The target is a cysteine desulfurase from Weissella, possibly just one domain of it: MAFEKEIKIPGDDRTYVISPRIRRYALTDTGFVNQKNGTFVMERSLEPMKPITGAVKLKVVVNGTLDGMKIKTLNPAGTVTVNLFKMKDNAEMVELYHFYLEELIQREIIDEK

The starting binder is a nanobody, numbered straight along its chain: QVQLQESGGGLVQAGDSLRLSCAASGRSPILLTRGWFRQAPGKEREFVAGIRLFNGKTHYADFVKGRFTISRDNVKNTVYLQMNSLKPEDTAVYYCAAVPSVIEFDSEDEYDYWGQGTQVTVSS

This is the structural model for those sequences.
């Protein structure tokens, strides 16, 4: 599970790159939490009426040097990667997923390639 | 840390239009559900309209009857209420409200953030 500069998520036709303008304060302002190992982690529920603990979720991790990231879509337990685009009744889930990534683009954390 | 600021209220004649704006300062947390409520003198505050920021889904109170339209500008972090064909009964203080989760649009107690209100007065 290596940090990458460029991420393509299975089923998504968009490609995301870590922004060269990324700043530590933008990460904390957008809800990333700095971990003891120096990484920054953000999690968001992708199921509109469910809290994060019981929902399919988006997880974004940025390394401490701010030059690599991981983007995953995970089952409710946070243990298994899922393909949102093959899930049943996924329309709002996909809409939320894209909405959250667009917010990261607007906050200059990632860019769309 | 998020604050909501309404604008666009005022005094108008029956039949006129007004556009209310609600700007949210800051981008954390992301406010997934936005709504408008109103309170007329001597009455309880009531739901007017709501919108989801991520897909634009809307819901309106029955009394709106197509006269009002809620919309969003995600880049400006702002929602709008276009109020057409105003009636004296629409006279109220209009409040915007927001919450970082998806809730039933008219569930007033579930909104976490509230603006200070803007007065709309519709004279005969």
């Amino acid at each position: 599970m290596a940090f990458e500069k460029e991420i393509k998520i299975p089923g998504d036709d968009r490609t995301y790159v870590i922004s060269p303008r990324i700043r530590r304060y933008a990460l904390t302002d957008t809800g990333f939490v700095n971990q003891k190992n120096g990484t920054f982690v953000m999690e968001r529920s992708l199921e509109p009426m469910k809290p994060i603990t019981g929902a399919v979720k988006l997880k974004v991790v940025v390394n401490g040097t701010l030059d690599g990231m991981k983007i995953k879509t995970l089952n409710p337990a946070g243990t298994v990667t899922v393909n949102l685009f093959k899930m049943k009744d996924n329309a709002e889930m996909v809409e939320l997923y894209h909405f959250y990534l667009e917010e990261l683009i607007q906050r200059e954390i990632i860019d769309e390639k | 840390q998020v604050q909501l600021q309404e604008s666009g209220g005022g005094l108008v004649q029956a039949g006129d239009s007004l556009r209310l704006s609600c700007a949210a300062s800051g981008r954390s947390p992301i406010l997934l559900t936005r709504g408008w409520f109103r309170q007329a003198p001597g009455k309880e505050r009531e739901f007017v309209a709501g919108i989801r920021l991520f897909n634009g889904k809307t819901h309106y109170a029955d009394f709106v009857k197509g006269r009002f339209t809620i919309s969003r500008d995600n880049v400006k972090n702002t929602v709008y209420l276009q109020m057409n064909s105003l009636k004296p009964e629409d006279t109220a203080v209009y409040y915007c409200a927001a919450v970082p989760s998806v809730i039933e649009f008219d569930s007033e107690d579930e909104y976490d953030y509230w603006g200070q209100g803007t007065q709309v007065t519709v004279s005969s």

Every structure and effect described here comes from comparing computed models, and none has been measured.

Does p.Arg27Phe + p.Phe54Ile weaken the interaction between the binder and the target? The binder's Arg27, in CDR1, forms a salt bridge with target Glu103 and a backbone hydrogen bond to target Arg107. Its Phe54, in CDR2, packs against target Pro48, Glu95, Leu96 and Phe99.

Yes, the predicted interaction is far weaker, and the variant has no dependable placement on the target. Losing either the charge or the broad aromatic ring could be responsible.

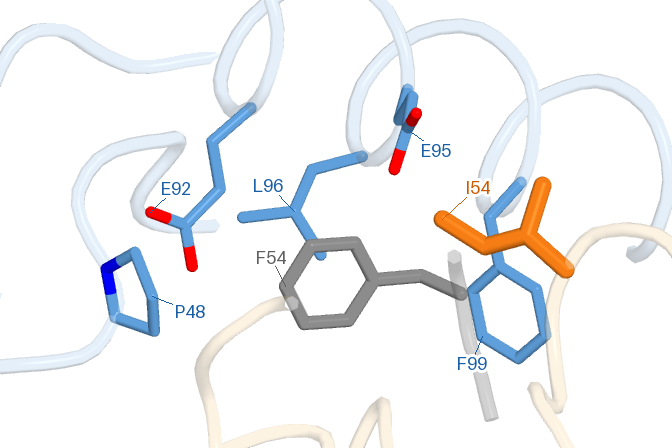
The p.Phe54Ile change beside target Pro48, Glu95, Leu96 and Phe99, with the old side chain gray, the new one orange and target residues blue. Dashes in these pictures mark polar contacts in a single prediction; some don't hold up in repeat predictions, and the text doesn't count them.

How would you describe the impact of p.Arg27Ser + p.Leu53Arg on binding? Binder Arg27 pairs with target Glu103, while Leu53 in CDR2 rests on target Phe99.

Strongly negative, the prediction says, with no clear binding arrangement. Serine cannot form a salt bridge, and arginine brings charge to a hydrophobic contact, so both are plausible culprits.

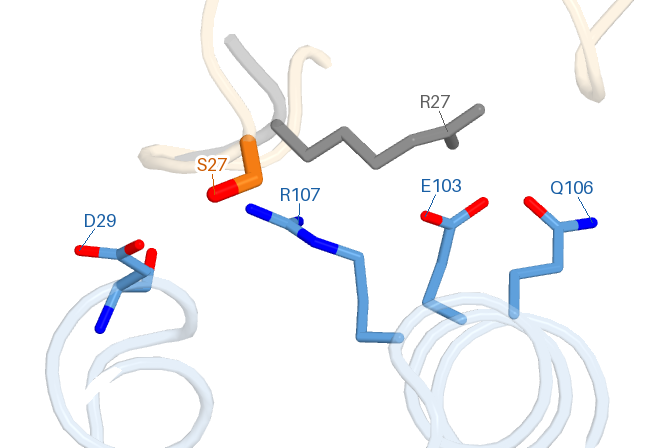
The p.Arg27Ser change, laid onto the parent's pose, near target Asp29, Glu103 and Arg107.

Can you tell me whether the p.Arg34Met + p.Val99Ala + p.Ser107Arg variant gains or loses affinity? These binder residues, the first in CDR1 and the others in CDR3, have no lasting contact with the target.

It gains predicted affinity and becomes the parent, the design on which further changes are made. The new side chains make no steady contact either, but binder Arg27 gives up target Glu103 and settles against target Asp29. The benefit may come through loop shape, and no single change can be credited.

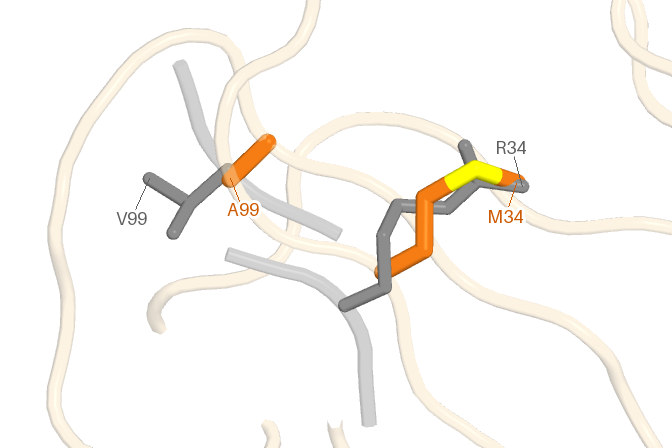
The p.Arg34Met and p.Val99Ala changes, with no target residue close enough to draw.

Does p.Asn55Arg weaken the interaction? The binder's Asn55, in CDR2, lies against target Glu95 and hydrogen-bonds to it.

Yes, the modelled interaction weakens greatly. The arginine forms salt bridges with target Glu92 and Glu95, yet binder Leu32 loses its packing on target Leu96. Exposed salt bridges often earn little, since water already stabilizes the charges, and replacing the asparagine may disturb how the loops sit.

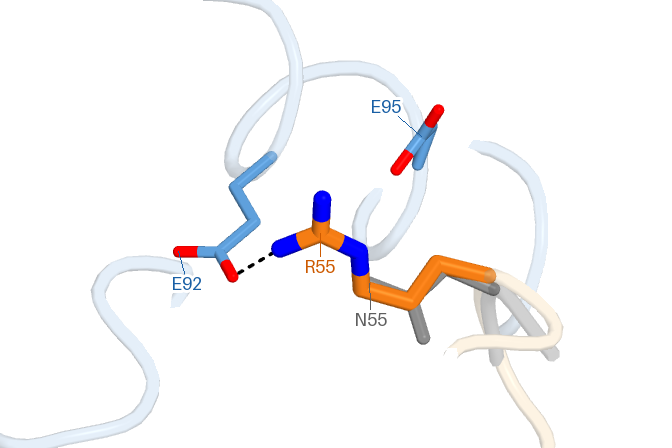
The p.Asn55Arg change beside target Glu92 and Glu95.

What impact would you expect from p.Arg27Phe + p.Leu31Tyr + p.Leu32Phe? In the parent's CDR1, Arg27 forms a salt bridge with target Asp29, Leu31 grazes target Phe99, and Leu32 packs on target Leu96, Phe99 and Tyr100.

A very negative one, most likely, as the model cannot place the variant reliably. Three new rings may crowd the loop, and the salt bridge is sacrificed too.

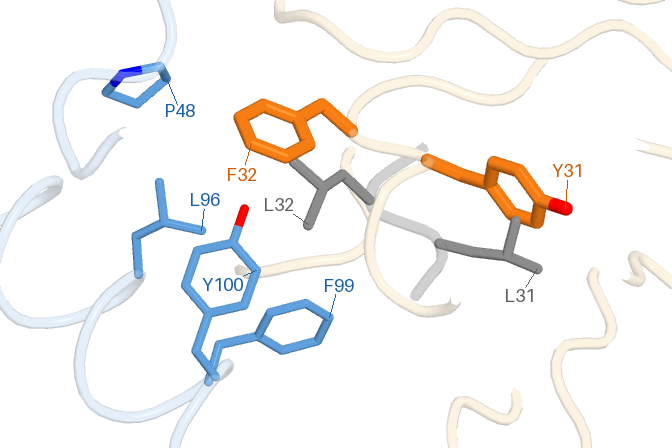
The p.Leu32Phe and p.Leu31Tyr changes near target Pro48, Leu96, Phe99 and Tyr100.

Does the p.Asn55His variant gain or lose affinity? The parent still has Asn55 hydrogen-bonded to target Glu95.

It loses a great deal of predicted affinity, and its position on the target becomes uncertain. Histidine can also donate a hydrogen bond, so that ability alone seems insufficient. The shape of asparagine may matter.

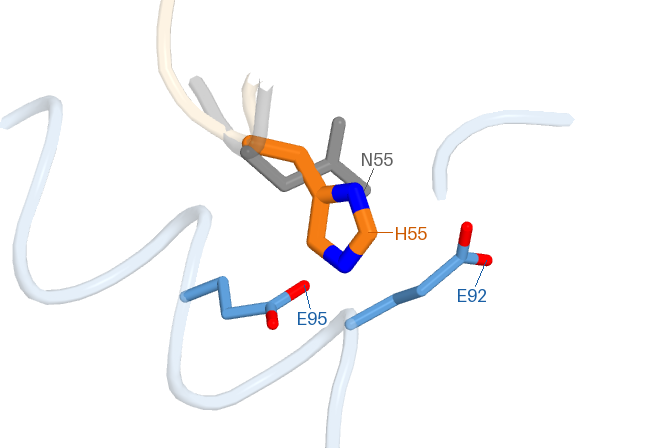
The p.Asn55His change, laid onto the parent's pose, near target Glu92 and Glu95.

Does p.Arg27Gln + p.Leu53Ile weaken the interaction? Binder Arg27 pairs with target Asp29, and binder Leu53 leans on target Phe99.

Yes, severely in the model, which finds no convincing complex. Glutamine stays polar but lacks the charge, while isoleucine stays hydrophobic but branches closer to the backbone. This variant cannot separate the two effects.

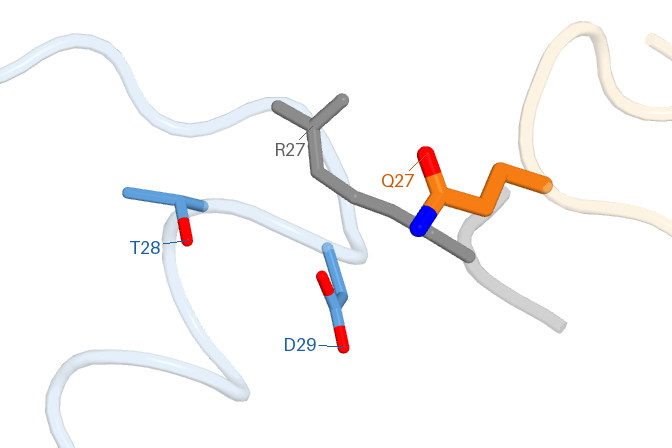
The p.Arg27Gln change near target Thr28 and Asp29.

How would you describe the impact of p.Leu31Phe? The binder's Leu31 only brushes target Phe99.

Strongly positive, by prediction, and this variant becomes the parent. The phenylalanine itself still hardly reaches Phe99. Nearby, however, binder Arg27 now packs on target Tyr25, and binder Ser28 and Pro29 gain backbone hydrogen bonds to target Arg107. Binder Asn55 loses its hold on target Glu95, as Val102 does on target Met49. The ring probably helps by settling CDR1 into a better-fitting shape.

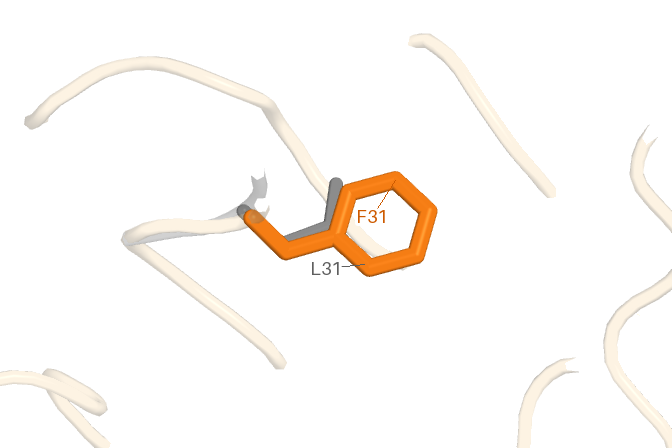
The p.Leu31Phe change, with no target residue near enough to show.

Will the p.Arg27Gly + p.Ser28Gly + p.Asn55Thr variant gain or lose affinity? Binder Arg27 contacts target Tyr25 and Asp29, Ser28 has its backbone bond to target Arg107, and Asn55 skims target Glu92 and Glu95.

It loses heavily in predicted affinity. The glycines make only glancing contact around target Asp29 and Thr30, and the threonine scarcely meets Glu95. Adjacent glycines may loosen CDR1 as well as stripping its contacts, though the loss of Asn55 could also contribute.

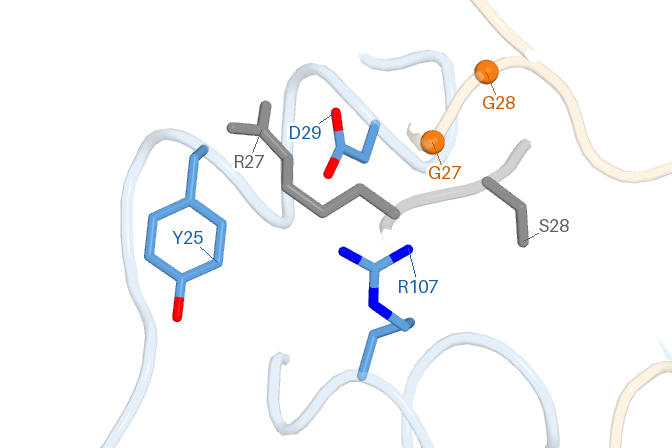
The p.Arg27Gly and p.Ser28Gly changes near target Tyr25, Asp29 and Arg107.

Does p.Ser28Ala + p.Leu53Trp + p.Ser101Leu weaken the interaction? Binder Ser28 bonds to target Arg107, Leu53 packs on target Phe99, and Ser101 in CDR3 has no steady partner.

Yes, the computed interaction is much weaker. Ala28 keeps the backbone bond, Trp53 still meets Phe99, and Leu101 finds no partner. Binder Asn55 regains its bond to target Glu95, but binder Phe54 comes away from target Pro48. The bulky tryptophan may displace its neighbor, although it is not tested alone.

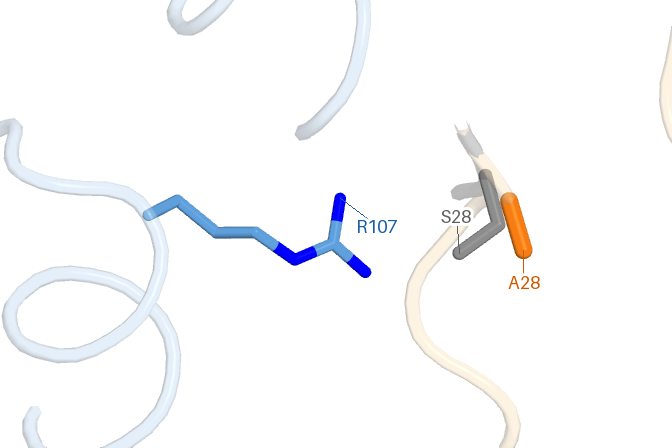
The p.Ser28Ala change beside target Arg107.

What would p.Leu32Ala + p.Phe54Ile do to binding? Between them, binder Leu32 and Phe54 cover target Pro48, Glu95, Leu96, Phe99 and Tyr100.

The predicted effect is sharply negative, and no trustworthy complex emerges. Both replacements are smaller, so they probably leave gaps over the hydrophobic face of the target's helix.

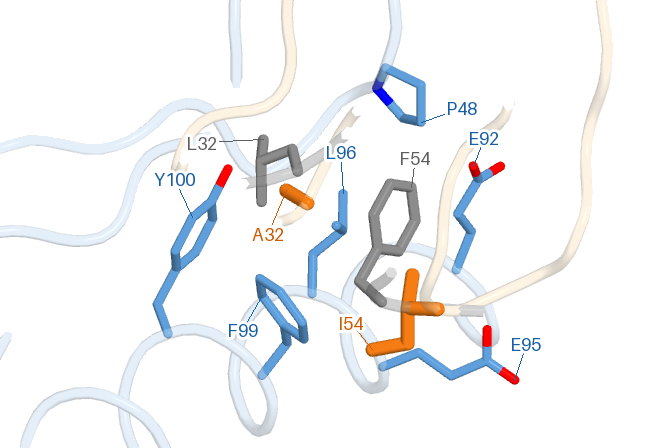
The p.Phe54Ile and p.Leu32Ala changes near target Pro48, Leu96, Phe99 and Tyr100.

Is affinity gained or lost with p.Phe31Pro + p.Met34Arg + p.Val102Leu? Binder Phe31 just grazes target Phe99, Met34 has no steady contact, and Val102 in CDR3 packs on target Pro48.

Much predicted affinity is lost, and the binder shifts. Pro31 and Arg34 make no lasting contact, while Leu102 reaches target Pro48 and Met49. Binder Ser28 finds target Asp29, Thr30 and Glu103, but both CDR1 backbone bonds to target Arg107 vanish, along with the packing on target Tyr25. These are the contacts that arrived with Phe31, which supports a loop-shaping role without isolating it.

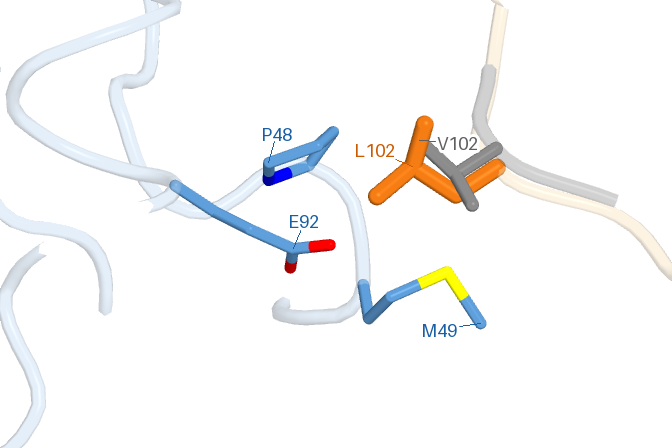
The p.Val102Leu change near target Pro48, Met49 and Glu92, with the parent laid onto the new pose.

Does p.Ser28Arg + p.Leu53Ile + p.Val102Ile weaken the interaction? These binder positions contact target Arg107, Phe99 and Pro48, respectively.

No, the predicted interaction is essentially unaffected, and the parent stays. Both isoleucines keep their packing, though binder Leu32 slips off target Leu96. Arg28 preserves the backbone bond and lies against target Arg107 despite their like charges. The tolerance of Ile53 here points to Gln27 as the earlier problem, albeit in a different parent.

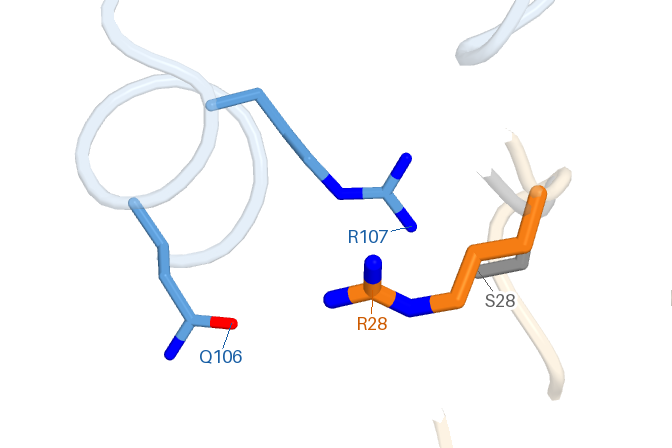
The p.Ser28Arg change near target Gln106 and Arg107.

How would you rate the impact of p.Asn55Leu? In this parent, Asn55 makes only faint contact with target Glu92 and Glu95.

Very negative, most likely, with no well-defined complex. Such faint contacts do not explain so large a loss. Since arginine, histidine and leucine each fare badly here, asparagine may support the turn of CDR2, as it can adopt backbone angles that most residues find costly.

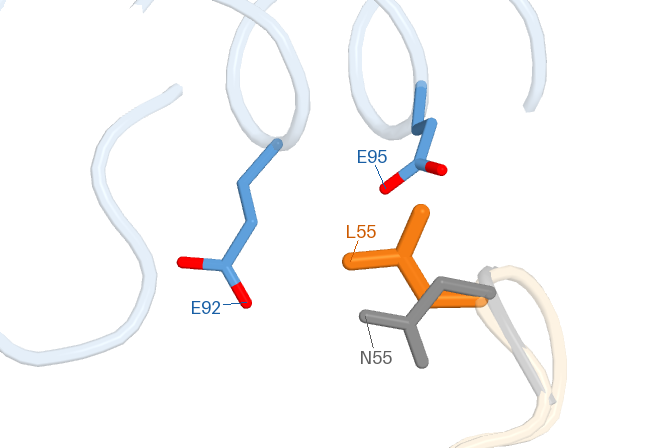
The p.Asn55Leu change, laid onto the parent's pose, near target Glu92 and Glu95.

Can you say whether p.Pro29Ala + p.Leu32Arg gains or loses affinity? Binder Pro29 has a backbone bond to target Arg107, and Leu32 sits on target Leu96, Phe99 and Tyr100.

It loses predicted affinity by a wide margin, and the model no longer settles on a placement. Burying a charge in that hydrophobic patch is likely to be costly, though removing proline could also relax the loop.

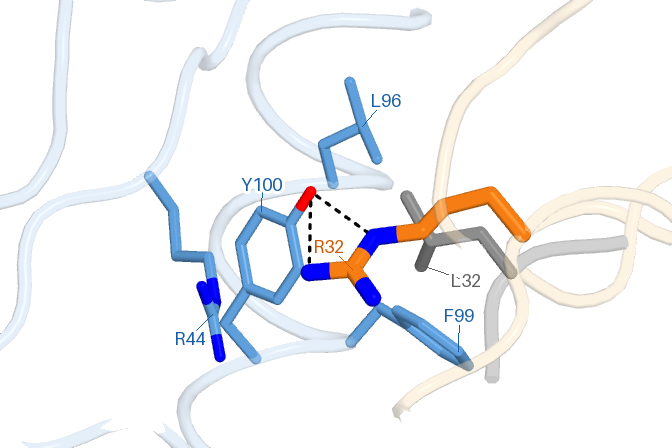
The p.Leu32Arg change near target Arg44, Leu96, Phe99 and Tyr100.

Does p.Arg27Glu + p.Ser28Gly weaken the interaction? Binder Arg27 packs on target Tyr25 and pairs with target Asp29, while Ser28 bonds to target Arg107.

Yes, it weakens the modelled interaction. Glu27 still packs on Tyr25, Gly28 keeps the backbone bond, and binder Asn55 moves against target Glu95. However, a negative charge now sits near target Asp29. Trading attraction for repulsion is the likeliest cause, with the flexibility of glycine a possible addition.

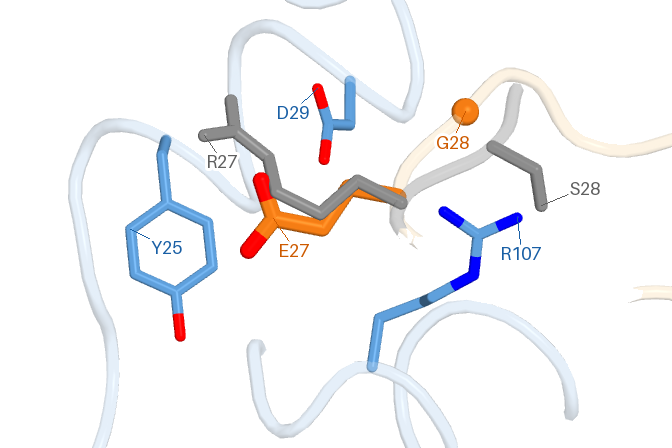
The p.Arg27Glu and p.Ser28Gly changes beside target Tyr25, Asp29 and Arg107.

What is the impact of p.Arg52Leu + p.Ser101Asn? Neither binder residue, in CDR2 and CDR3 respectively, holds a steady contact with the target.

Positive, according to the prediction, and the variant becomes the parent. Neither replacement makes steady contact, so the contacts leave the gain unexplained. One or both may help support the neighboring residues that do reach the target.

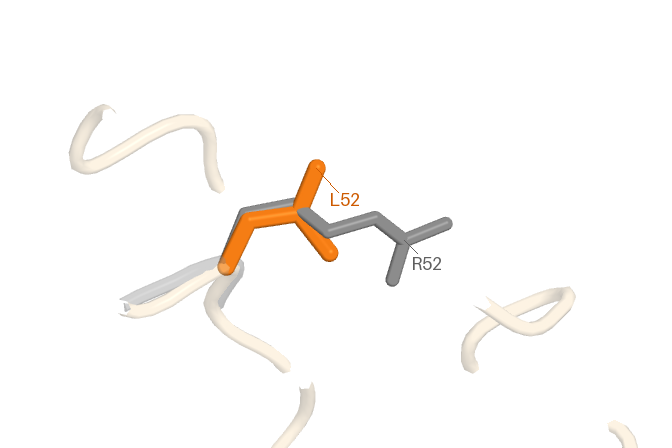
The p.Arg52Leu change, with no target residue within drawing range.

Does the p.Leu53Tyr + p.Phe54Met variant gain or lose affinity? Both binder residues pack on target Phe99, and Phe54 also covers target Pro48, Glu95 and Leu96.

It suffers a large loss of predicted affinity and has no reliable binding position. Tyrosine may be too bulky at 53, and flexible methionine may be a poor substitute for the flat ring at 54.

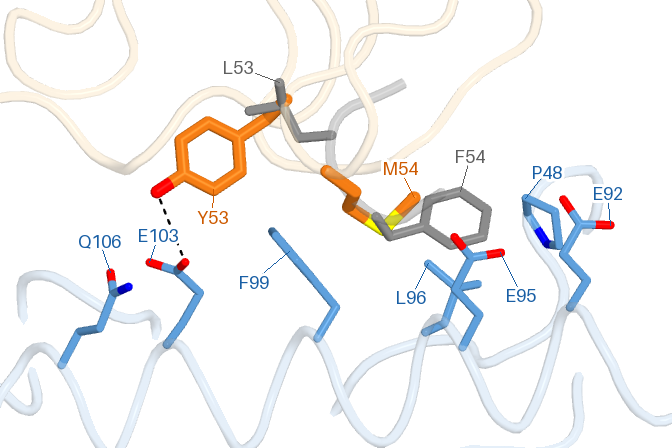
The p.Phe54Met and p.Leu53Tyr changes near target Pro48, Glu95, Leu96, Phe99 and Glu103.

Does p.Pro29Ala weaken the interaction? The binder's Pro29 has a backbone hydrogen bond to target Arg107.

No, the computed interaction is about the same, and the parent is retained. Alanine keeps that bond and binder Ser28 adds another to target Arg107, while framework Asn77 loses one to target Gln106. The proline ring seems dispensable, which suggests that Arg32 caused the loss when the two were combined.

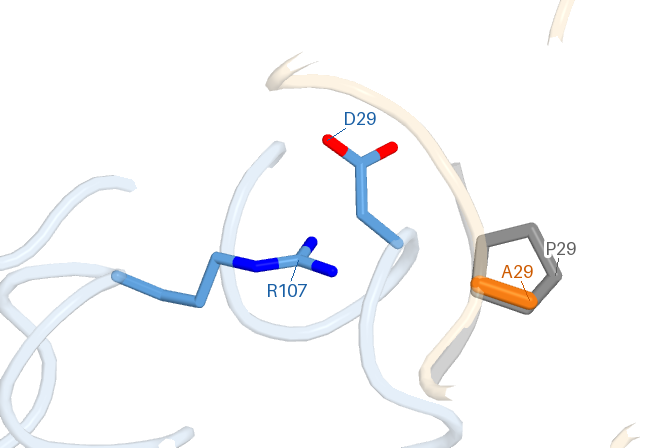
The p.Pro29Ala change near target Asp29 and Arg107.

The best design overall carries p.Leu31Phe + p.Arg34Met + p.Arg52Leu + p.Val99Ala + p.Ser101Asn + p.Ser107Arg. It has a confidently modelled interface and is predicted to bind far better than the starting nanobody.

Its sequence is: QVQLQESGGGLVQAGDSLRLSCAASGRSPIFLTMGWFRQAPGKEREFVAGILLFNGKTHYADFVKGRFTISRDNVKNTVYLQMNSLKPEDTAVYYCAAAPNVIEFDREDEYDYWGQGTQVTVSS

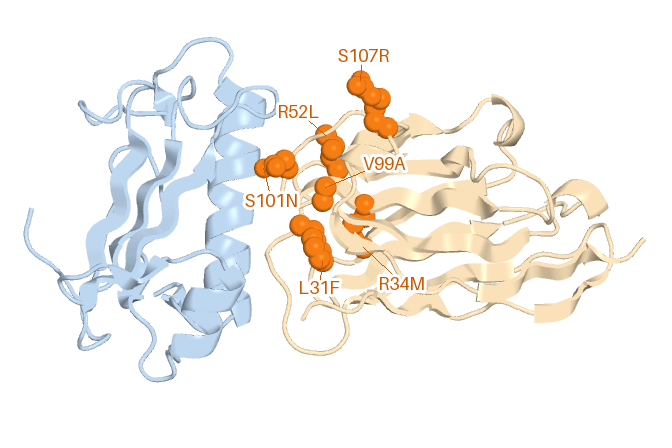
The whole final complex, with the target pale blue, the binder pale orange and side chains that differ from the start as orange spheres.

So what does this target want from a binder? The predictions favor hydrophobic cover for the helical face bearing target Leu96, Phe99 and Tyr100, supplied by binder Ile30, Leu32, Leu53 and Phe54. Leucine at 32 and phenylalanine at 54 are the safest choices, although neither was replaced alone. A medium aliphatic side chain suits 53, and also 102, which meets the target's loop at Pro48 and Met49.

Around that patch, the predictions favor arginine at binder position 27, against target Tyr25 and Asp29, and asparagine at 55. Positions 28 and 29 bond to target Arg107 through the backbone and tolerate some variety, while framework Asn74 and Asn77 hydrogen-bond to target Gln106. Phenylalanine is favored at 31, and residues like it deserve attention, because every improvement comes from positions with little or no direct contact.

The models argue against charged or much smaller side chains on the hydrophobic patch, large rings at 53, removing or reversing the charge at 27, and replacing Asn55, even when doing so adds salt bridges.